Student: One glutamate stands out in this site, with all three of the nanobody's CDR loops gathered around it. It belongs to a DUF4333 domain-containing protein from Nocardioides.

The target sequence is: MAFNLRGGLLRNLIGIGVAIAIGLGWWGFSTFKEKADAPDVGECVTVSGTTTDADVEEAECGGDDVLYKVTADDGDCDLESEVNYTVEVNGSDAVDLCLFWEVEPGDCIKEGTTSDEKVDCATNKGTTVAKVVSVEDSADAKCASKQEFAFANKKRDVTVCITPNV

The starting nanobody is: QVQLVESGGGLVQAGGSLRLSCAASGSILSIRSMGWYRQAPGKQREVVATSGFGGMIYYADSVKGRFTISRDNDKNTVDLQMNNLKPEDTADYYCRALIRRTVLELPEYWGQGTQVTVSS

Predicted structure:
């Protein structure tokens, strides 16, 4: 997910925004600290908060509410499938992560405006909830059934095959 | 900056057909999902059909087999072909979309709606 409040401030956003960095008079030092504390590529994370005030925290992969894994730290994200998370310090991007689903067959994911959410399949039925059928190691993979849909990440060469959770 | 404009509503006899169209315009980087919702007088707004993750399609039970959603990402449109219309399909129909405006923003947009009336 990308959080962007460029040049405006907290209140001029409509929907998804950017993390706002507040300098303390040691701006270069703050940038260094944020980079050092950021999750590494390959780590799983939780995403919470709003588009302008998002919080990304390291978490154990496979947890009930742990949906995302860091796929890149250079901000070169797949626009169709990934969430971009940035932290600016003094006008510079100290953190610039790409996040994608780390899921297994049987997981249910609810569509969100900031980030998607892993949810309980039994209590979350509906139009914006996908059930994972399979994860394929190719962005060009075809799903096994005509009732399945391919949620592909071309930059990471992976397809998640999904069906509506009805 | 981004607008959704619905068209194609009107009056039709039961058993007839209508095609609704929703066009998104403005500063659009990509469209995550688009769909149709409806609201009959005195009722809560309900989902009709959506196209989401990877083009995943969902239909409400009341419209399955009669309605078909289609999406054109090159034109930034979503259409709803409504066949075998029934009086209970009478409602204001609204387009909803999640639209990426920038790398970081994916806000939700709603159109102003288009009226469909199905006479018995």
């Amino acid at each position: 997910m990308a959080f962007n409040l460029r040049g405006g401030l907290l209140r001029n956003l409509i929907g998804i925004g950017v993390a706002i960095a507040i300098g303390l008079g040691w701006w270069g030092f703050s940038t260094f600290k944020e980079k050092a504390d950021a999750p590494d590529v390959g780590e799983c994370v939780t995403v919470s908060g709003t588009t302008t005030d998002a919080d990304v925290e390291e978490a154990e992969c496979g947890g009930d509410d742990v949906l995302y894994k860091v796929t890149a730290d250079d901000g070169d994200c797949d626009l169709e499938s990934e969430v971009n998370y940035t932290v600016e310090v003094n006008g510079s991007d100290a953190v610039d992560l790409c996040l994608f689903w780390e899921v297994e067959p049987g997981d249910c994911i609810k569509e969100g405006t900031t980030s998607d959410e892993k949810v309980d399949c039994a209590t979350n039925k509906g139009t914006t909830v996908a059930k994972v059928v399979s994860v394929e190691d190719s962005a060009d993979a075809k799903c096994a059934s005509k009732q399945e849909f391919a949620f592909a990440n071309k930059k990471r060469d992976v397809t998640v095959c999904i069906t509506p959770n009805v | 900056q981004v607008q959704l404009v619905e068209s194609g509503g009107g009056l039709v006899q039961a058993g007839g057909s209508l095609r609704l169209s929703c066009a998104a315009s403005g500063s659009i980087l990509s469209i995550r999902s688009m769909g149709w919702y409806r609201q009959a007088p005195g009722k809560q707004r309900e989902v009709v059909a959506t196209s989401g993750f990877g083009g995943m399609i969902y239909y409400a039970d009341s419209v399955k087999g009669r309605f078909t959603i289609s999406r054109d990402n090159d034109k930034n449109t979503v259409d709803l072909q409504m066949n075998n219309l029934k009086p209970e399909d009478t409602a204001d129909y609204y387009c909803r979309a999640l639209i990426r405006r920038t790398v970081l923003e994916l806000p939700e947009y709603w159109g102003q709606g288009t009226q469909v009336t199905v006479s018995s």

Tutor: That is the target's Glu111, numbering sequentially along each chain rather than by an antibody scheme. All structures and binding effects here are computed, not measured. We compare each mutant with the incumbent, the best design so far.

Student: The binder's Tyr58, in CDR2, rests on the target's Gly126, Thr127 and Val166, while Glu108 in CDR3 grazes Thr113. With Tyr58Ile and Glu108Thr, should we expect improvement?

Tutor: No, expect a decline. The mutant cannot be placed reliably on the target. Isoleucine may be a poor substitute for a flat ring against that loop, but either mutation could be responsible.

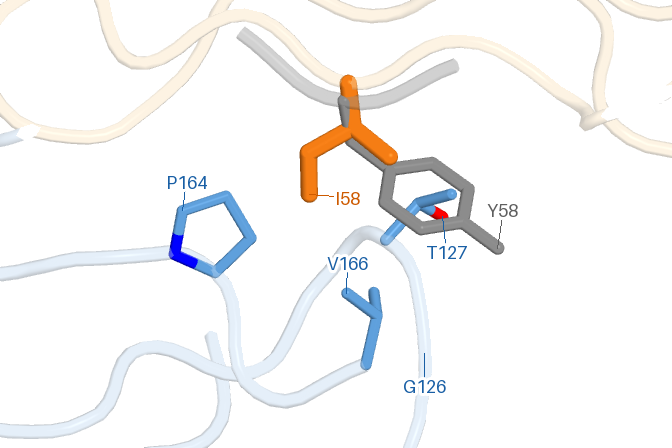
Tyr58Ile near the target's Gly126, Thr127 and Val166, with the old side chain gray, the new one orange and target residues blue. Each close-up shows one of several predicted models, with close polar atoms joined by dashes; the text goes by what most predictions agree on, which may be fewer bonds.

Student: Ser30 in CDR1 only brushes the target's Leu79 and Glu80. Is Ser30Tyr a stronger binder?

Tutor: Yes, it is predicted to be stronger and becomes the incumbent. Tyrosine lies against both residues, probably covering surface that serine is too short to reach. The binder's Phe53 also gains contact with Lys110, while its Val103 loosens from Asn84.

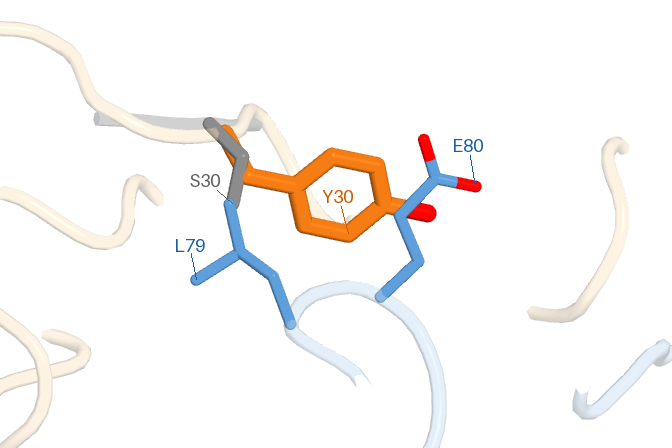
Ser30Tyr beside the target's Leu79 and Glu80.

Student: Arg32 in CDR1 forms salt bridges with the target's Glu111 and Asp116. Does Arg32His compromise binding?

Tutor: Yes, in the prediction it does. Histidine touches and hydrogen-bonds to Glu111, but both salt bridges go. A shorter, mostly neutral side chain presumably suits this acidic pair less well.

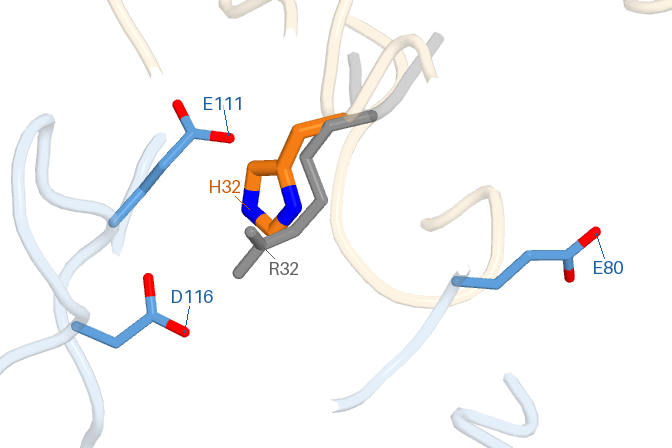
Arg32His with the target's Glu80, Glu111 and Asp116.

Student: Suppose Arg32His comes with Leu98Arg, replacing a CDR3 leucine that leans on the target's Glu111. Is that a gain in affinity?

Tutor: No, predicted affinity falls sharply, and no dependable binding arrangement emerges. In this setting, an arginine at 98 does not make up for the one removed from 32.

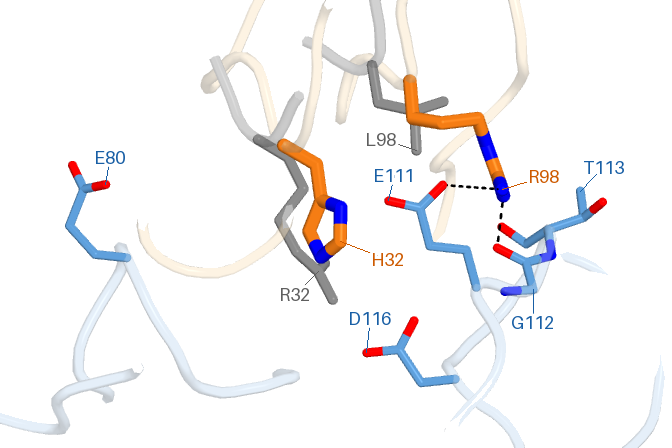
Arg32His and Leu98Arg near the target's Glu111, Gly112 and Asp116.

Student: What verdict would you give Arg32Tyr with Gly54Val? Arg32 has those salt bridges, and Gly54 in CDR2 skims the target's Phe149, Ala150 and Phe151.

Tutor: Strongly unfavourable for predicted binding, with the placement left uncertain. The pair removes a positive charge and adds branched bulk close to the target, and either could hurt.

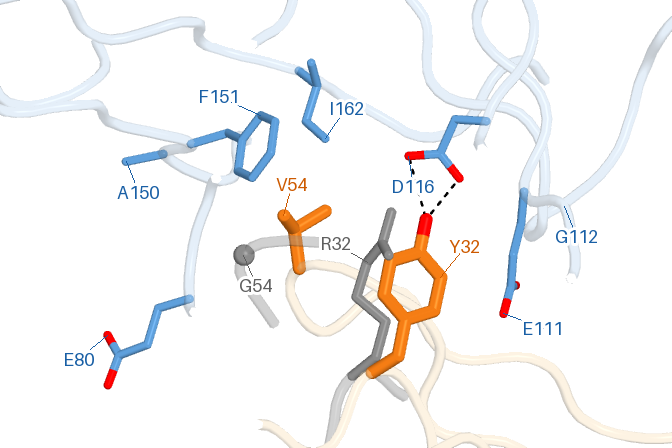
Arg32Tyr and Gly54Val near the target's Glu111, Asp116 and Phe151.

Student: Leu29 in CDR1 has no lasting target contact, and Gly54 sits by that same strand. True or false: Leu29Val with Gly54Ala would favor binding.

Tutor: False; the pair is predicted to disfavor it. Val29 meets the target's Leu79 and Ala54 meets Phe151, but the binder's Phe53 loses Lys110, Asp116 and Phe151. Even a methyl group may nudge the neighbouring ring aside, though the valine could contribute.

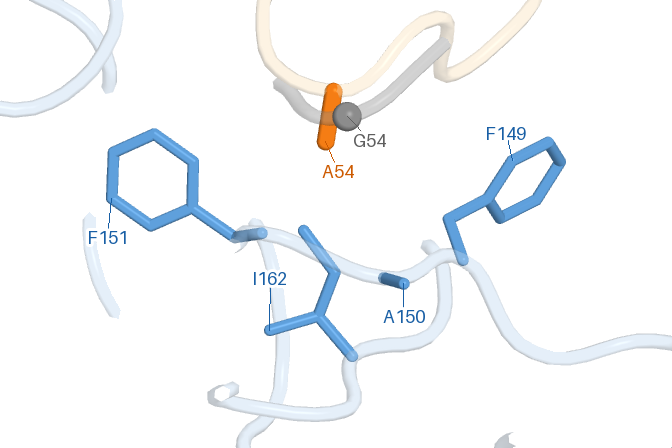
Gly54Ala beside the target's Phe149, Ala150 and Phe151.

Student: Phe53 itself, in CDR2, nestles among the target's Trp101, Lys110, Glu111, Asp116, Ala130, Phe151 and Ile162. Should we expect Phe53Met to help?

Tutor: Expect no meaningful change, so phenylalanine stays. Methionine keeps only Trp101, Glu111 and Phe151. Perhaps a flexible, hydrophobic chain against those aromatic rings supplies most of what matters.

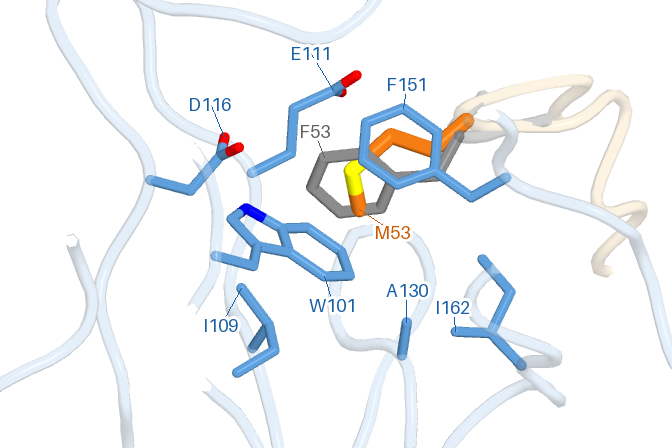
Phe53Met among the target's Trp101, Glu111, Phe151 and Ile162.

Student: Back to Arg32 and its salt bridges with Glu111 and Asp116. Is the Arg32Ser mutant stronger than the incumbent?

Tutor: No, it is modelled as weaker. Serine hydrogen-bonds to Glu111 and the binder shifts, with its Tyr30 trading Glu80 for a hydrogen bond to Glu111 and its Ser33 losing that glutamate. As with histidine, neutral hydrogen bonds seem not to replace the charge.

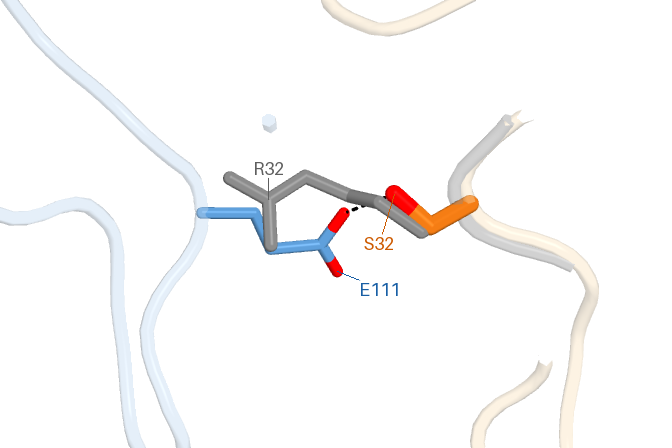
Arg32Ser by the target's Glu111, with the old binder laid onto the new pose.

Student: Met56 in CDR2 lies across the target's Ala130, Phe149, Ile162, Thr163 and Pro164. Does Met56Glu compromise binding?

Tutor: Yes, severely, according to the prediction, which finds no trustworthy fit. That patch is largely nonpolar, so a carboxylate would probably give up its water without gaining a charged partner.

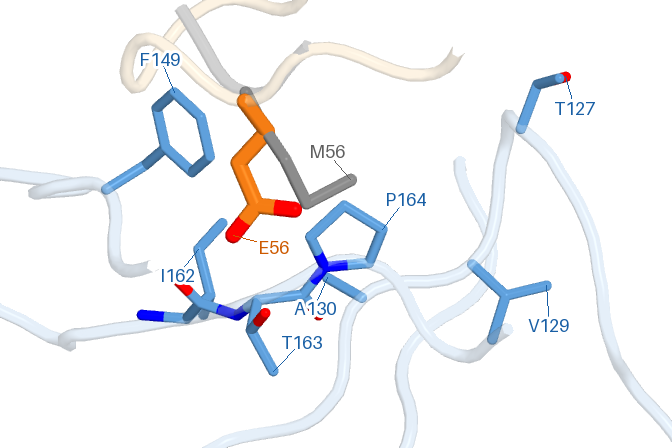
Met56Glu near the target's Phe149, Ile162 and Pro164, with the mutant laid onto the earlier design's pose.

Student: Then take Met56Tyr on that patch, plus Val103His in CDR3, where valine just reaches the target's Asn84. Does affinity rise?

Tutor: No, computed affinity drops steeply, and the complex is again poorly defined. A rigid ring may not fit where methionine can bend, although the histidine cannot be cleared of blame.

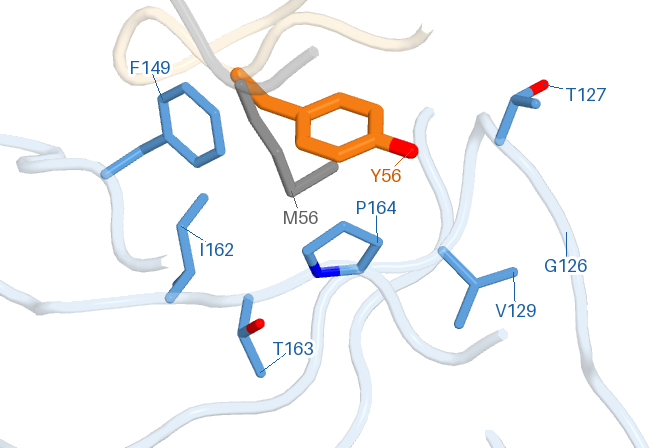
Met56Tyr near the target's Phe149, Ile162 and Pro164.

Student: What is your verdict on Leu98Arg with Pro107Asp? Both are in CDR3, where leucine rests on the target's Glu111 and proline makes no persistent contact.

Tutor: Favourable; predicted binding goes up, and this is the new incumbent. Arg98 forms salt bridges with Glu111 and Asp116 and hydrogen-bonds to the backbone of Gly112, Thr113 and Thr114. The binder's Arg32 gives up Asp116 and engages the backbone of Leu79 and Glu80.

Asp107 only grazes Thr113, so Arg98 looks the likelier contributor, though nothing isolates it. Unlike the earlier Leu98Arg mutant, this one keeps Arg32, which may matter.

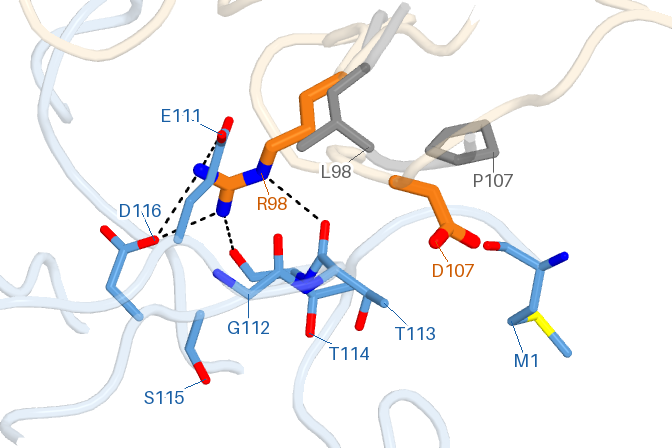
Leu98Arg and Pro107Asp along the target's Glu111 to Asp116 stretch.

Student: Leu29 now touches the target's Leu79, and Arg98 holds that network around Glu111 and Asp116. True or false: Leu29Tyr with Arg98Asp would favor binding.

Tutor: False; it is expected to disfavor binding heavily. Neither new residue keeps a stable contact, the binder shifts, and its Arg32 returns to Asp116. Repulsion between aspartate and the acidic pair is plausible, with the tyrosine's share unknown.

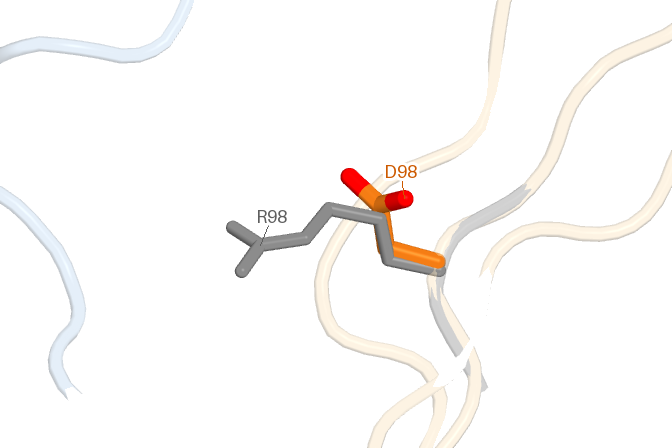
Arg98Asp, with the old binder laid onto the new pose and no target residue close enough to be drawn.

Student: Tyr30 lies against the target's Glu80. If we introduce Tyr30Ser and also swap the salt-bridging Arg98 through Arg98Ser, should the binder improve?

Tutor: No, expect a large decline. Ser30 merely brushes Leu79, and Ser98 keeps just a hydrogen bond to Glu111. Arg32 again leaves the Leu79 loop for Asp116. Both serines probably lack the reach of the residues they replace.

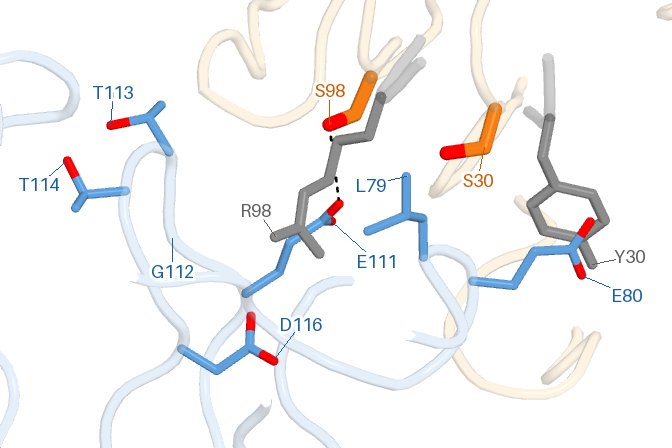
Tyr30Ser and Arg98Ser near the target's Leu79, Glu80, Glu111 and Asp116.

Student: In CDR3, Val103 now sits against the target's Leu79 and Leu106 against Thr114. Is the mutant with Val103Ile and Leu106Val stronger?

Tutor: No, it is predicted to be much weaker. Both new side chains touch the target only lightly, and the binder's Arg32 loses its hold on Leu79 and Glu80. The loop may be sensitive to shape, but these contacts don't fully explain so large a drop.

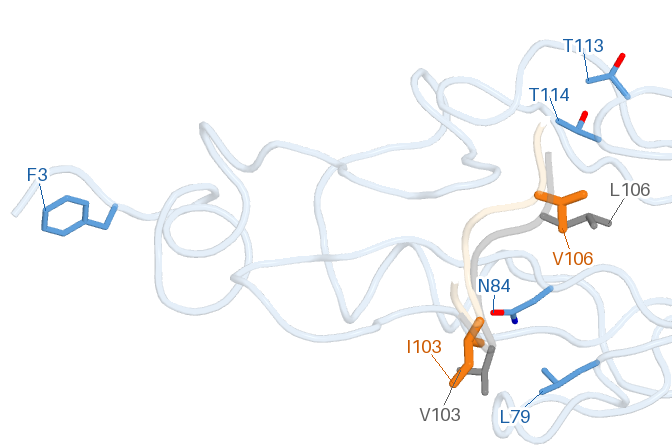
Val103Ile and Leu106Val near the target's Leu79, Asn84, Thr113 and Thr114.

Student: Does Gly54Leu alone compromise binding, where glycine skims the target's Phe149, Ala150 and Phe151?

Tutor: Yes, the predicted loss is large, and no convincing complex forms. This isolates position 54 and agrees with the alanine and valine mutants. There may be no room for a side chain, or the loop may need glycine's backbone flexibility.

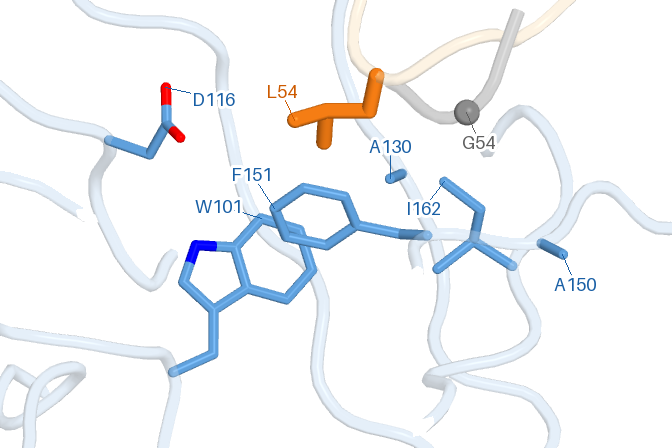
Gly54Leu near the target's Trp101, Ala150 and Phe151.

Student: Tyr58 now covers the target's Gly126, Thr127, Pro164 and Val166, while Thr102 in CDR3 has no regular partner. Does Tyr58Phe with Thr102Glu gain affinity?

Tutor: Yes, predicted affinity improves, and both mutations join the incumbent. Phe58 settles on Gly126, Thr127 and Thr128, while Glu102 finds no steady partner either. Losing the hydroxyl may let the ring sit better along that loop, but an indirect effect of the glutamate remains possible.

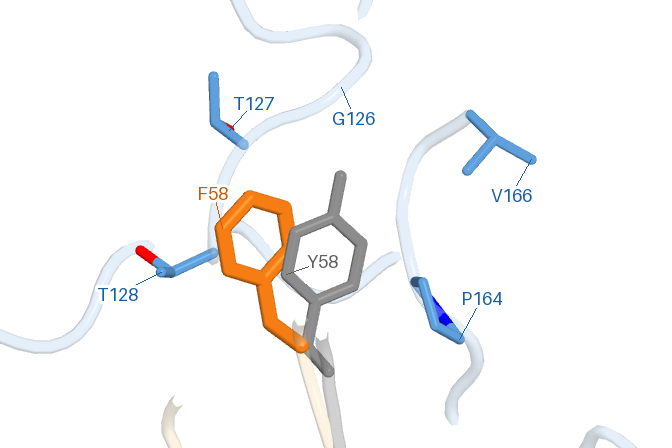
Tyr58Phe near the target's Gly126, Thr127, Thr128 and Pro164.

Student: Which design comes out best overall?

Tutor: That last mutant, carrying Ser30Tyr, Tyr58Phe, Leu98Arg, Thr102Glu and Pro107Asp. It is predicted to bind far better than the start, with a confidently modelled interface.

Its sequence is: QVQLVESGGGLVQAGGSLRLSCAASGSILYIRSMGWYRQAPGKQREVVATSGFGGMIFYADSVKGRFTISRDNDKNTVDLQMNNLKPEDTADYYCRARIRREVLELDEYWGQGTQVTVSS

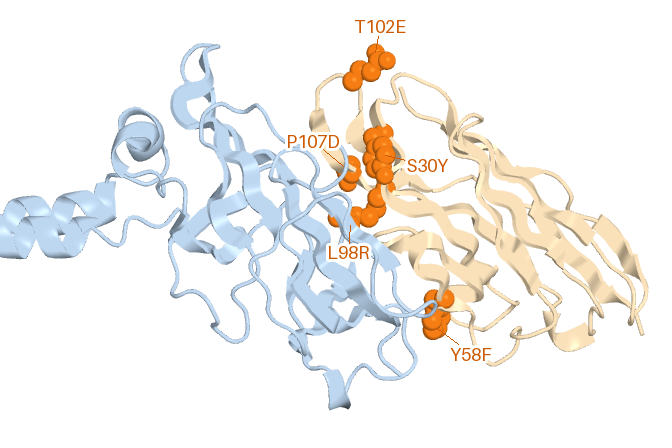
The final complex, with the target pale blue, the binder pale orange and side chains that differ from the start as orange spheres.

Student: So what does this target want from a binder?

Tutor: The predictions favor positive charge facing the target's Glu111 and Asp116. The binder's Arg96 pairs with Glu111, Arg98 pairs with both, and each also bonds to the adjoining loop's backbone. Ser33 adds a hydrogen bond to Glu111, while Arg100 reaches Leu79, Glu82 and Asn84. Arg32 is not among the final design's main contacts, yet every mutant replacing it fares worse.

They also favor hydrophobic side chains in CDR2: phenylalanine or methionine at 53 against the target's Trp101 and Phe151, methionine at 56 against Phe149 and Ile162, and probably an aromatic ring at 58 along Gly126 to Thr128. Tyrosine at 30 does better than serine beside Glu80.

What they disfavor is adding a side chain at the binder's position 54, putting an acid at 56, or removing the charge at 32. On the evidence of paired mutations only, they also caution against small or acidic residues at 98, a bulky ring at 56, and reshaping positions 103 and 106.